Designing an antibody Fv against a DUF2283 domain-containing protein

The binder covers a surface of beta strands and adjoining loops on a DUF2283 domain-containing protein from an Actinomycetes bacterium. This surface mixes hydrophobic side chains with charged ones, many of them acidic. All structures and binding outcomes here are computed rather than measured.

Target sequence: MSTFTLEPELGVAYFKFSESKIDRTVELNPDLNIDLDADGKPVGIEFLRSSPTVPFDRLRDEFAFKLSELDLIRRVLPTI

Starting Fv: VH: EVQLVESGGGLVKPGGSLKLSCAASGFSVYSSVMSWVRQTPEKRLEWVAMIAANIDKTYYPDSVKGRFTISRDNAKNTLYLQMSSLRSEDTAMYYCARYRLGIGLDYWGQGTLVTVSA VL: DIQMTQSPASQSASLGESVTITCLASQTVGDRLAWYQQKPGKSPQLLIYAANKLYDGVPSRFSGSGSGTKFSFKISSLQAEDFVSYYCQQYGSIYLTFGGGTKLEIK

Computed backbone of the complex, before any changes:
Amino acid sequence: MSTFTLEPELGVAYFKFSESKIDRTVELNPDLNIDLDADGKPVGIEFLRSSPTVPFDRLRDEFAFKLSELDLIRRVLPTI
Amino acid sequence: EVQLVESGGGLVKPGGSLKLSCAASGFSVYSSVMSWVRQTPEKRLEWVAMIAANIDKTYYPDSVKGRFTISRDNAKNTLYLQMSSLRSEDTAMYYCARYRLGIGLDYWGQGTLVTVSA
Amino acid sequence: DIQMTQSPASQSASLGESVTITCLASQTVGDRLAWYQQKPGKSPQLLIYAANKLYDGVPSRFSGSGSGTKFSFKISSLQAEDFVSYYCQQYGSIYLTFGGGTKLEIK
């Protein structure tokens, strides 16, 4: 089940795509952390500021984000 | 890979000041929510400061508000805690820790001891 | 501020037994509840996050449950290294608070 959590007082938000255990975290850029499971699939994405720079092509190509997951990210971006 | 190393603790008289440092490696302090947590001689854990990711917004409990200031230096990848008007009840082991939304405090340093005594 | 009441303050148990530690929050924290282990002379280490999720590298004999205001932490089949201190901590608010701690002692 996908969930979105926003904590504006700390400048962070989190989109969770999976209930899988986080195996590792990739600091993609200063605006984003990617949490991955043991199979290298996305568990969630942490947004580290408002109006973050989101490299959608890299998310798809380097981190195996599905189109549905990318669409969900696009839907929440205006609220960050 | 992630490492936090506190320093700057010591003995100080009541009313004195002290600045603690936390050198970080394996992640960016500026792009992270960072905090300071202390442990009293009675072994109680108490959060004392938080700084937001990518902005200089800070938060404190009433017990230290106005006396403690959390800050960071991006060039040195280092977190600081400036303490002033120190009291005997501020005697504690001071830890820096990283906060992750949805997880809590996932990495802690080894601590630096502050003793406030006449 | 959200107050955390942790019980018991100390607990004696034998190897191979199970123990349960409880934390009560003064107001709801959702599932934003963590459990930490602290060995003598060391900093706290995260064991459980989001009330019931094991942190990386944590053995499956540790478990957590609860939501809202009441949370439990259980160690099944106690090992010698488990006789140390444990703390709960809420992060449902940015003003973080900890339980008073539980010292687990070998009987």
């Amino acid at each position: 089940m996908s969930t979105f959590t926003l904590e504006p007082e700390l400048g962070v938000a989190y989109f969770k795509f999976s209930e899988s255990k986080i195996d590792r975290t990739v600091e993609l850029n200063p605006d984003l952390n990617i949490d991955l499971d043991a199979d290298g699939k996305p568990v969630g994405i942490e947004f580290l500021r408002s109006s973050p720079t989101v490299p959608f092509d890299r998310l798809r190509d380097e981190f195996a984000f599905k189109l549905s997951e990318l669409d969900l990210i696009r839907r929440v971006l205006p609220t960050i | 890979e992630v490492q936090l190393v506190e320093s700057g603790g010591g003995l100080v008289k009541p009313g004195g000041s002290l600045k603690l440092s936390c050198a970080a490696s394996g992640f960016s302090v500026y792009s992270s929510v960072m905090s300071w947590v202390r442990q009293t001689p009675e072994k109680r854990l108490e959060w004392v400061a938080m700084i937001a990711a990518n902005i200089d917004k800070t938060y404190y409990p009433d017990s230290v508000k106005g006396r403690f200031t959390i800050s960071r230096d991006n060039a040195k990848n280092t977190l600081y805690l400036q303490m002033s008007s120190l009291r005997s009840e501020d005697t504690a082991m001071y830890y820096c820790a990283r906060y992750r939304l949805g997880i809590g405090l996932d990495y802690w340093g080894q601590g630096t001891l502050v003793t406030v005594s006449a | 501020d959200i107050q955390m009441t942790q019980s018991p303050a100390s607990q004696s148990a034998s190897l191979g037994e199970s123990v349960t530690i409880t934390c009560l929050a003064s107001q709801t924290v959702g599932d934003r509840l963590a459990w930490y282990q602290q060995k003598p002379g060391k900093s706290p280490q995260l064991l459980i996050y989001a009330a019931n999720k094991l942190y990386d590298g944590v053995p499956s004999r540790f478990s957590g449950s609860g939501s809202g205001t009441k949370f439990s932490f259980k160690i099944s089949s106690l090992q010698a290294e488990d006789f140390v201190s444990y703390y709960c901590q809420q992060y449902g608010s940015i003003y973080l608070t900890f339980g008073g701690g539980t010292k687990l002692e070998i009987k």

Numbering runs sequentially along each chain and follows no antibody scheme. At the start, heavy-chain V33, M50, A52, Y59 and Y99 join light-chain I94 around target L10. In CDR-H3, heavy-chain L101 lies across the target's strands, while heavy-chain R100 forms salt bridges with target D35 and E46. This design is the current lead as the rounds begin.

1. The variant light-chain L54D + Y55E has a predicted affinity similar to that of the current lead. In CDR-L2, the leucine only grazes target K21, whereas the aspartate packs against it. The glutamate brushes the same lysine, where the tyrosine had no lasting contact. Acids beside a lysine look complementary, but no salt bridge forms, and the pair is dropped.

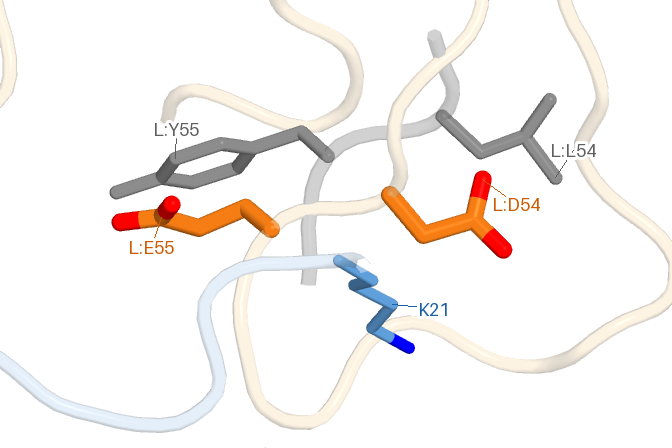
Light-chain L54D + Y55E beside target K21, with old side chains in gray, new ones in orange and the target in blue. These views use one predicted model apiece and draw its polar contacts as dashes; only those that persist from model to model count as bonds in the text.

2. Predicted affinity after heavy-chain I55L stands level with that of the current lead. This CDR-H2 isoleucine has no persistent target contact, and leucine, which branches one carbon farther out, just reaches target P8 and G11. Such glancing contact probably buries too little surface to matter, and isoleucine stays.

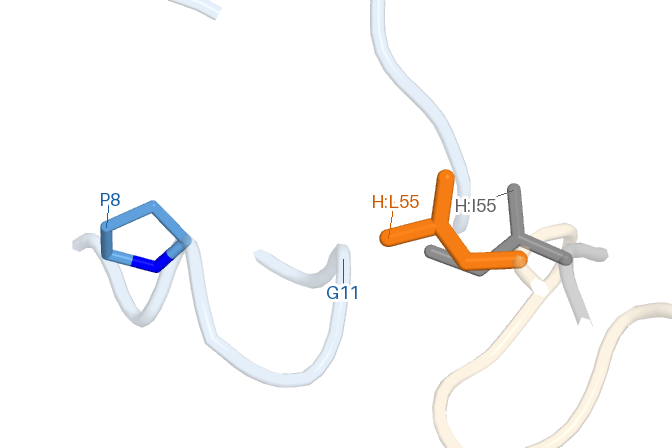
Heavy-chain I55L near target P8 and G11.

3. Once light-chain Y55Q is made, the binder is expected to grip the target about as tightly as the current lead does. Glutamine skims target K21, as glutamate did in round 1. Aromatic, acidic and neutral polar side chains all seem acceptable at this peripheral position. The mutation is not kept.

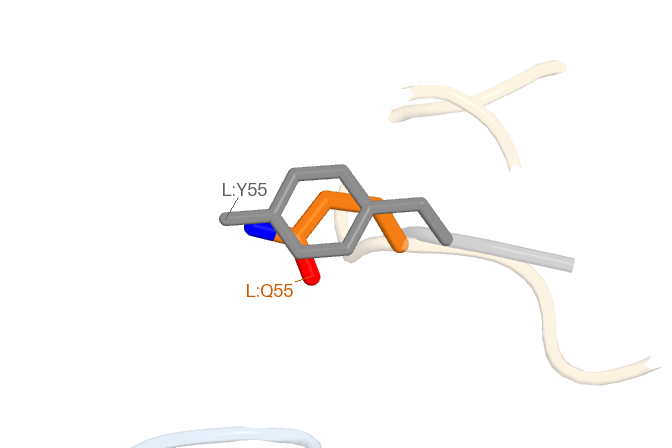
Light-chain Y55Q, with no target residue close enough to be drawn.

4. For heavy-chain F27V, the prediction is a binder on par with the current lead. Both side chains at this CDR-H1 position make only marginal contact with target E27, so the ring appears to offer the interface little. A salt bridge arises between heavy-chain R98 and target E27 without evident benefit, and phenylalanine stays.

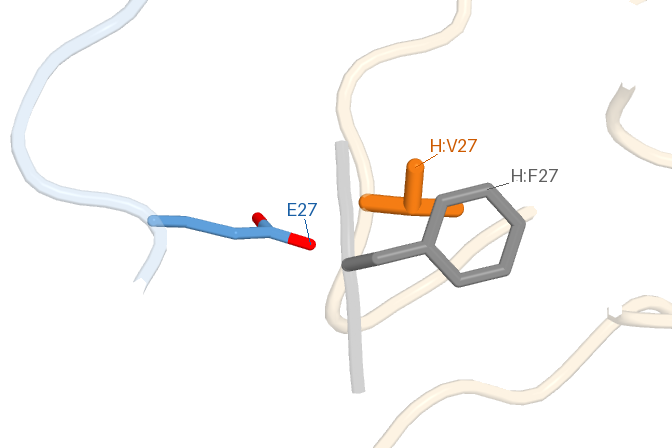
Heavy-chain F27V near target E27.

5. Swap in heavy-chain S28M + Y59F and the modelled Fv binds much like the current lead. Methionine in CDR-H1 grazes target E27, as serine did. In CDR-H2, phenylalanine preserves the packing against target E9 and L10 but lacks the hydroxyl that bonded to the E9 backbone. That bond may be dispensable, or a new salt bridge from heavy-chain K57 to target E9 may offset its loss. Neither mutation is kept.

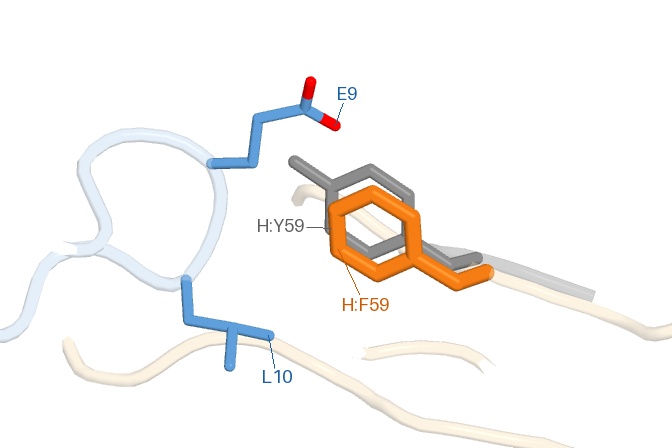
Heavy-chain Y59F with target E9 and L10.

6. The variant heavy-chain A52N + light-chain I94V has a far lower predicted affinity than the current lead. Beforehand, the CDR-H2 alanine rests against target L10, and the CDR-L3 isoleucine against target E7, E9 and L10. The mutant cannot be placed reliably on the target, so its contacts are unknown. Adding a polar group and trimming a hydrophobic one may spoil the fit around L10, but neither mutation can be blamed alone. Both are discarded.

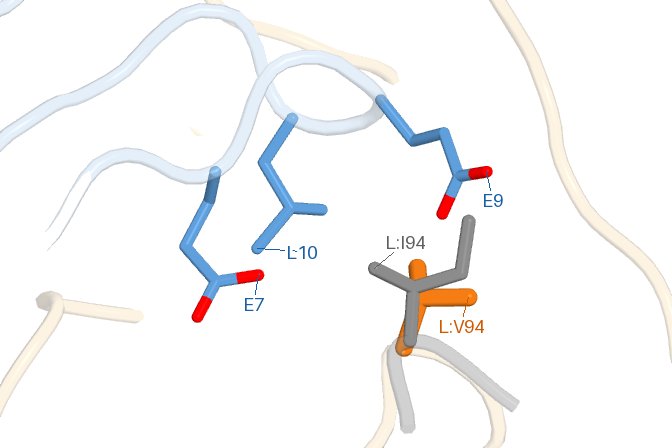
Light-chain I94V with target E7, E9 and L10.

7. Predicted affinity after heavy-chain S28T + G102S stands far above that of the current lead. Threonine, like the serine it replaces, only brushes target E27. In CDR-H3, the new serine packs against target Y14, where glycine had no stable contact, and it may also stiffen the loop. Elsewhere, heavy-chain V33 loses contact with target V12, and heavy-chain M50 with target L10. The Y14 contact is a plausible explanation, although the two mutations are not separated. Both enter the current lead.

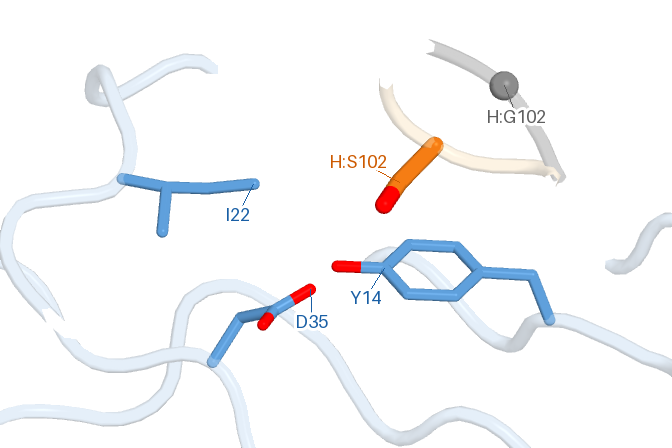
Heavy-chain G102S with target Y14, I22 and D35.

8. Once heavy-chain G26A is made, the binder is predicted to hold the target about as tightly as the current lead does. Glycine and alanine alike scarcely reach target E27 from this end of CDR-H1. The added methyl group finds no new partner, and glycine stays.

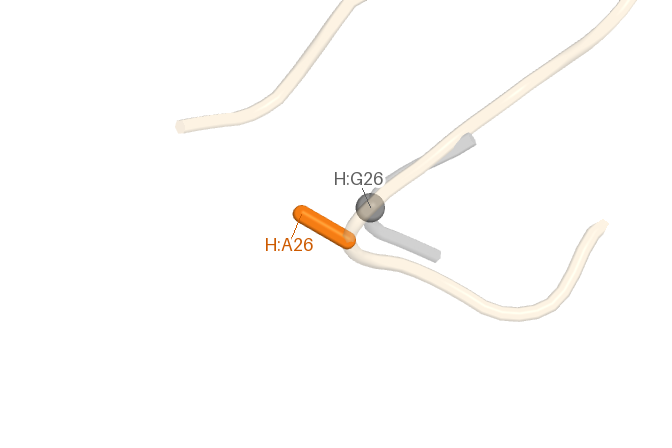
Heavy-chain G26A, with no target residue near enough to be shown.

9. For heavy-chain V29F, the prediction is a tighter binder than the current lead. Neither residue at this CDR-H1 position makes lasting contact with the target, so direct contacts do not explain the gain. Elsewhere, heavy-chain I55 now packs against target L10, light-chain D31 forms a salt bridge with target K16, and light-chain K53 meets target S20. The larger ring may reshape the loop and shift how the Fv sits. The mutation is carried forward.

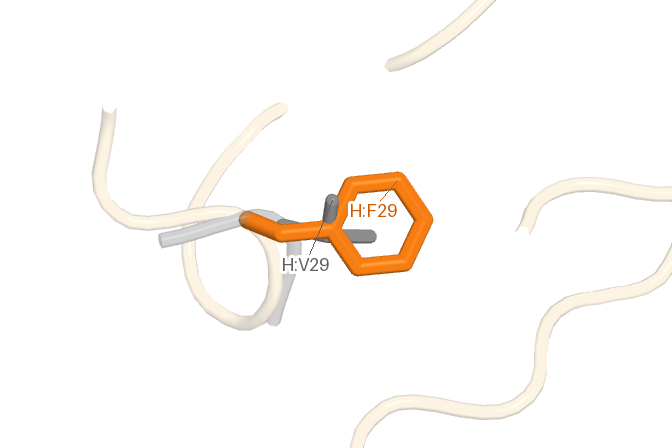
Heavy-chain V29F, with no target residue within drawing range.

10. Swap in heavy-chain T28N and the Fv is expected to bind just like the current lead. By this stage the threonine hydrogen-bonds to target E27 through both backbone and side chain. Asparagine keeps both interactions and adds some packing, while heavy-chain Y59 gains a hydrogen bond to target E9. The two small polar residues appear to do the same job, and threonine stays.

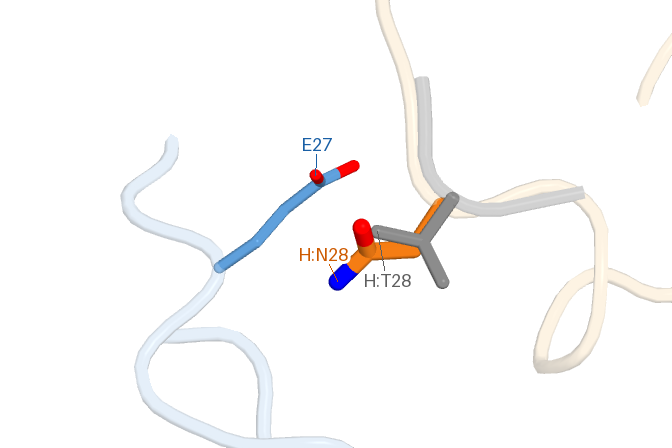
Heavy-chain T28N with target E27.

11. The variant heavy-chain A52M has a far lower computed affinity than the current lead. Methionine keeps alanine's contact with target L10 and extends to G11, but heavy-chain V33 and I55 both lose L10, and heavy-chain N54 loses its hydrogen bond to the target L48 backbone. New contacts from heavy-chain M50 to target L10 and from the heavy-chain L101 backbone to target E46 do not compensate. The long side chain probably crowds its neighbours off the target, a reading also consistent with asparagine in round 6. Alanine stays.

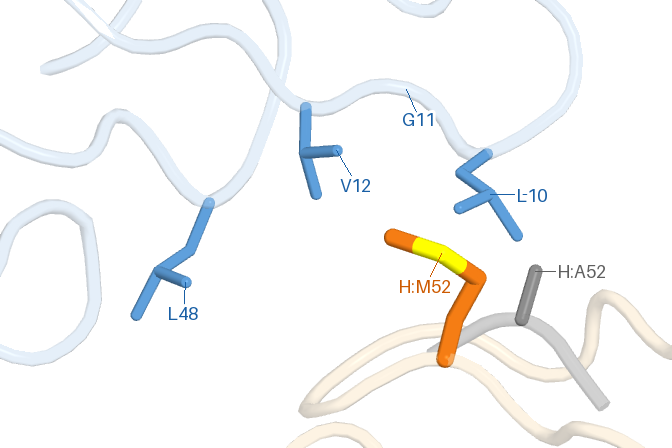
Heavy-chain A52M with target L10, G11, V12 and L48.

12. Predicted affinity after heavy-chain N54Y + light-chain Y55A stands above that of the current lead. The CDR-H2 asparagine bonds to the target L48 backbone and lies against R49. Tyrosine instead bonds to the target P30 backbone and packs against both L48 and R49, whose hydrocarbon portions suit an aromatic ring. The light-chain alanine merely grazes target K21. Earlier substitutions there were neutral, so the new tyrosine is the likelier contributor, though it is not tested alone. Both mutations are carried forward.

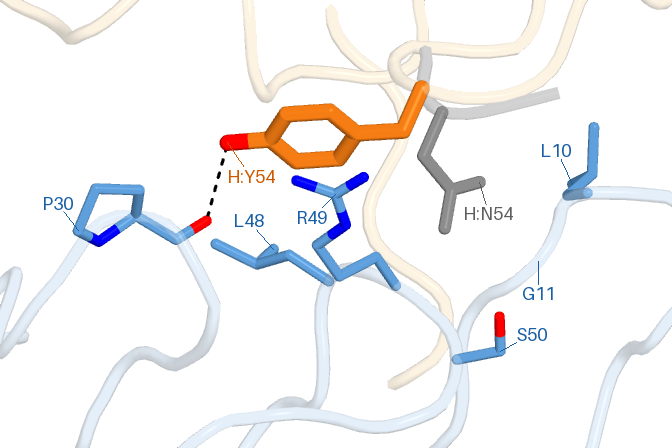
Heavy-chain N54Y among target residues including P30, L48 and R49.

13. Once heavy-chain F27P + Y99E is introduced, the binder is expected to grip the target far more loosely than the current lead does. Proline, like phenylalanine, hardly meets target E27. In CDR-H3, glutamate gives up the tyrosine's packing against target L10 and finds no steady partner. Added packing elsewhere, against target E27, L10 and Y14, does not rescue the design. A charge beside the leucine may be costly, and proline may distort CDR-H1 in a way valine did not. Both are rejected.

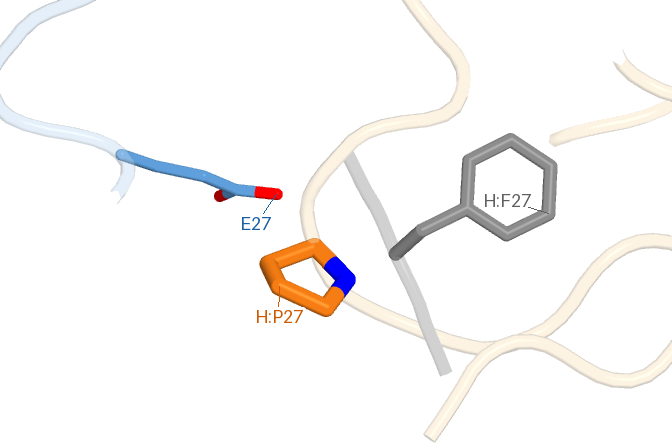
Heavy-chain F27P near target E27.

14. For heavy-chain S31E + light-chain Y49P, the prediction is a much looser binder than the current lead. The CDR-H1 serine now only skims target P30 and L48. Glutamate packs against L48 but brings a negative charge close to target E27. In the light-chain framework, proline removes the tyrosine's packing against target I22 and its hydrogen bond to that residue's backbone. Other contacts with target E19, I22 and T25 also vanish, although light-chain D56 gains a salt bridge to target K21. Repulsion and lost packing could both contribute, and the pair is discarded.

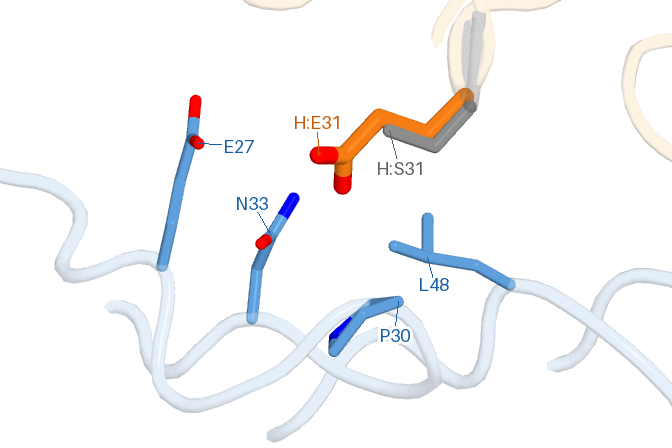
Heavy-chain S31E with target E27, P30, N33 and L48.

15. Swap in heavy-chain R100Q + S102R and the Fv ends up a weaker predicted binder than the current lead. Glutamine only brushes target E46, giving up the salt bridges to target D35 and E46 and a hydrogen bond to target T25. The new arginine takes over all of these and packs against target Y14, I22 and D35. The contacts alone therefore do not explain the loss, though the relocated charge may have poorer geometry. Neither mutation is kept.

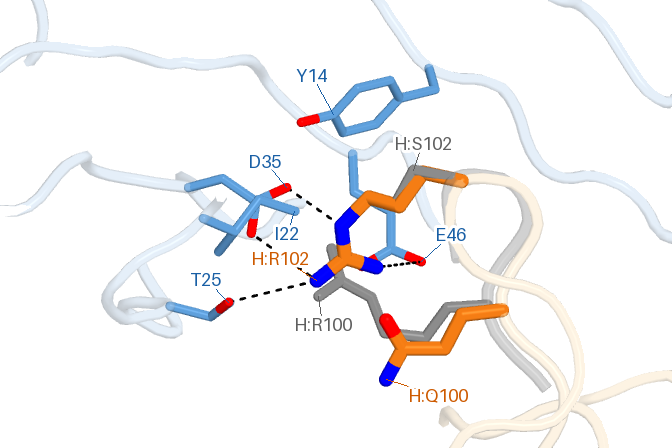
Heavy-chain R100Q + S102R with target Y14, I22, T25, D35 and E46.

The best design overall comes from round 12 and carries heavy-chain S28T + V29F + N54Y + G102S with light-chain Y55A. It is predicted to bind far better than the starting Fv, and its interface is modelled with confidence.

Final Fv: VH: EVQLVESGGGLVKPGGSLKLSCAASGFTFYSSVMSWVRQTPEKRLEWVAMIAAYIDKTYYPDSVKGRFTISRDNAKNTLYLQMSSLRSEDTAMYYCARYRLSIGLDYWGQGTLVTVSA VL: DIQMTQSPASQSASLGESVTITCLASQTVGDRLAWYQQKPGKSPQLLIYAANKLADGVPSRFSGSGSGTKFSFKISSLQAEDFVSYYCQQYGSIYLTFGGGTKLEIK

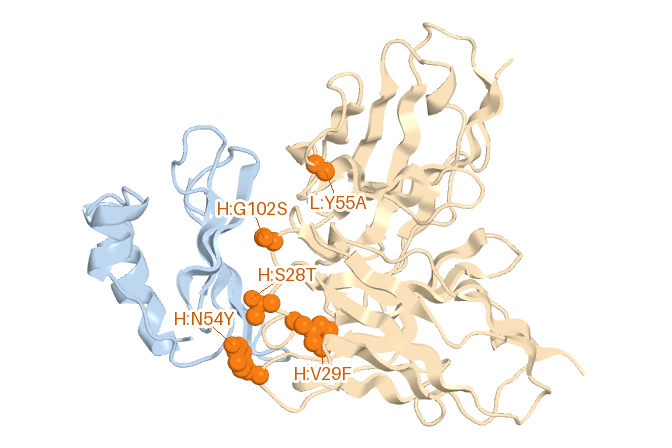
The final complex, with the target in pale blue, the binder in pale orange and side chains that differ from the start as orange spheres.

The predictions favor a snug, largely hydrophobic enclosure for target L10, built from heavy-chain V33, A52, I55, Y59 and Y99 and light-chain I94, with a small residue at heavy-chain position 52. In CDR-H3 they favor arginine at position 100, facing target D35 and E46, followed by leucine across the strands and serine against target Y14. The preferred design also sets a tyrosine at heavy-chain position 54 against target L48 and R49, a small polar residue at heavy-chain position 28 beside target E27, and a phenylalanine at heavy-chain position 29 that seems to act indirectly. Light-chain Y49 and heavy-chain I103 cover target I22, while light-chain D31 and K53 pair with target K16 and E19, respectively.

Changes that merely graze the target offer little predicted gain. The clearest thing to avoid is bulk at heavy-chain position 52. Paired mutations also argue, less decisively, against acids at heavy-chain positions 31 and 99, against proline at heavy-chain position 27 or light-chain position 49, and against moving the CDR-H3 arginine.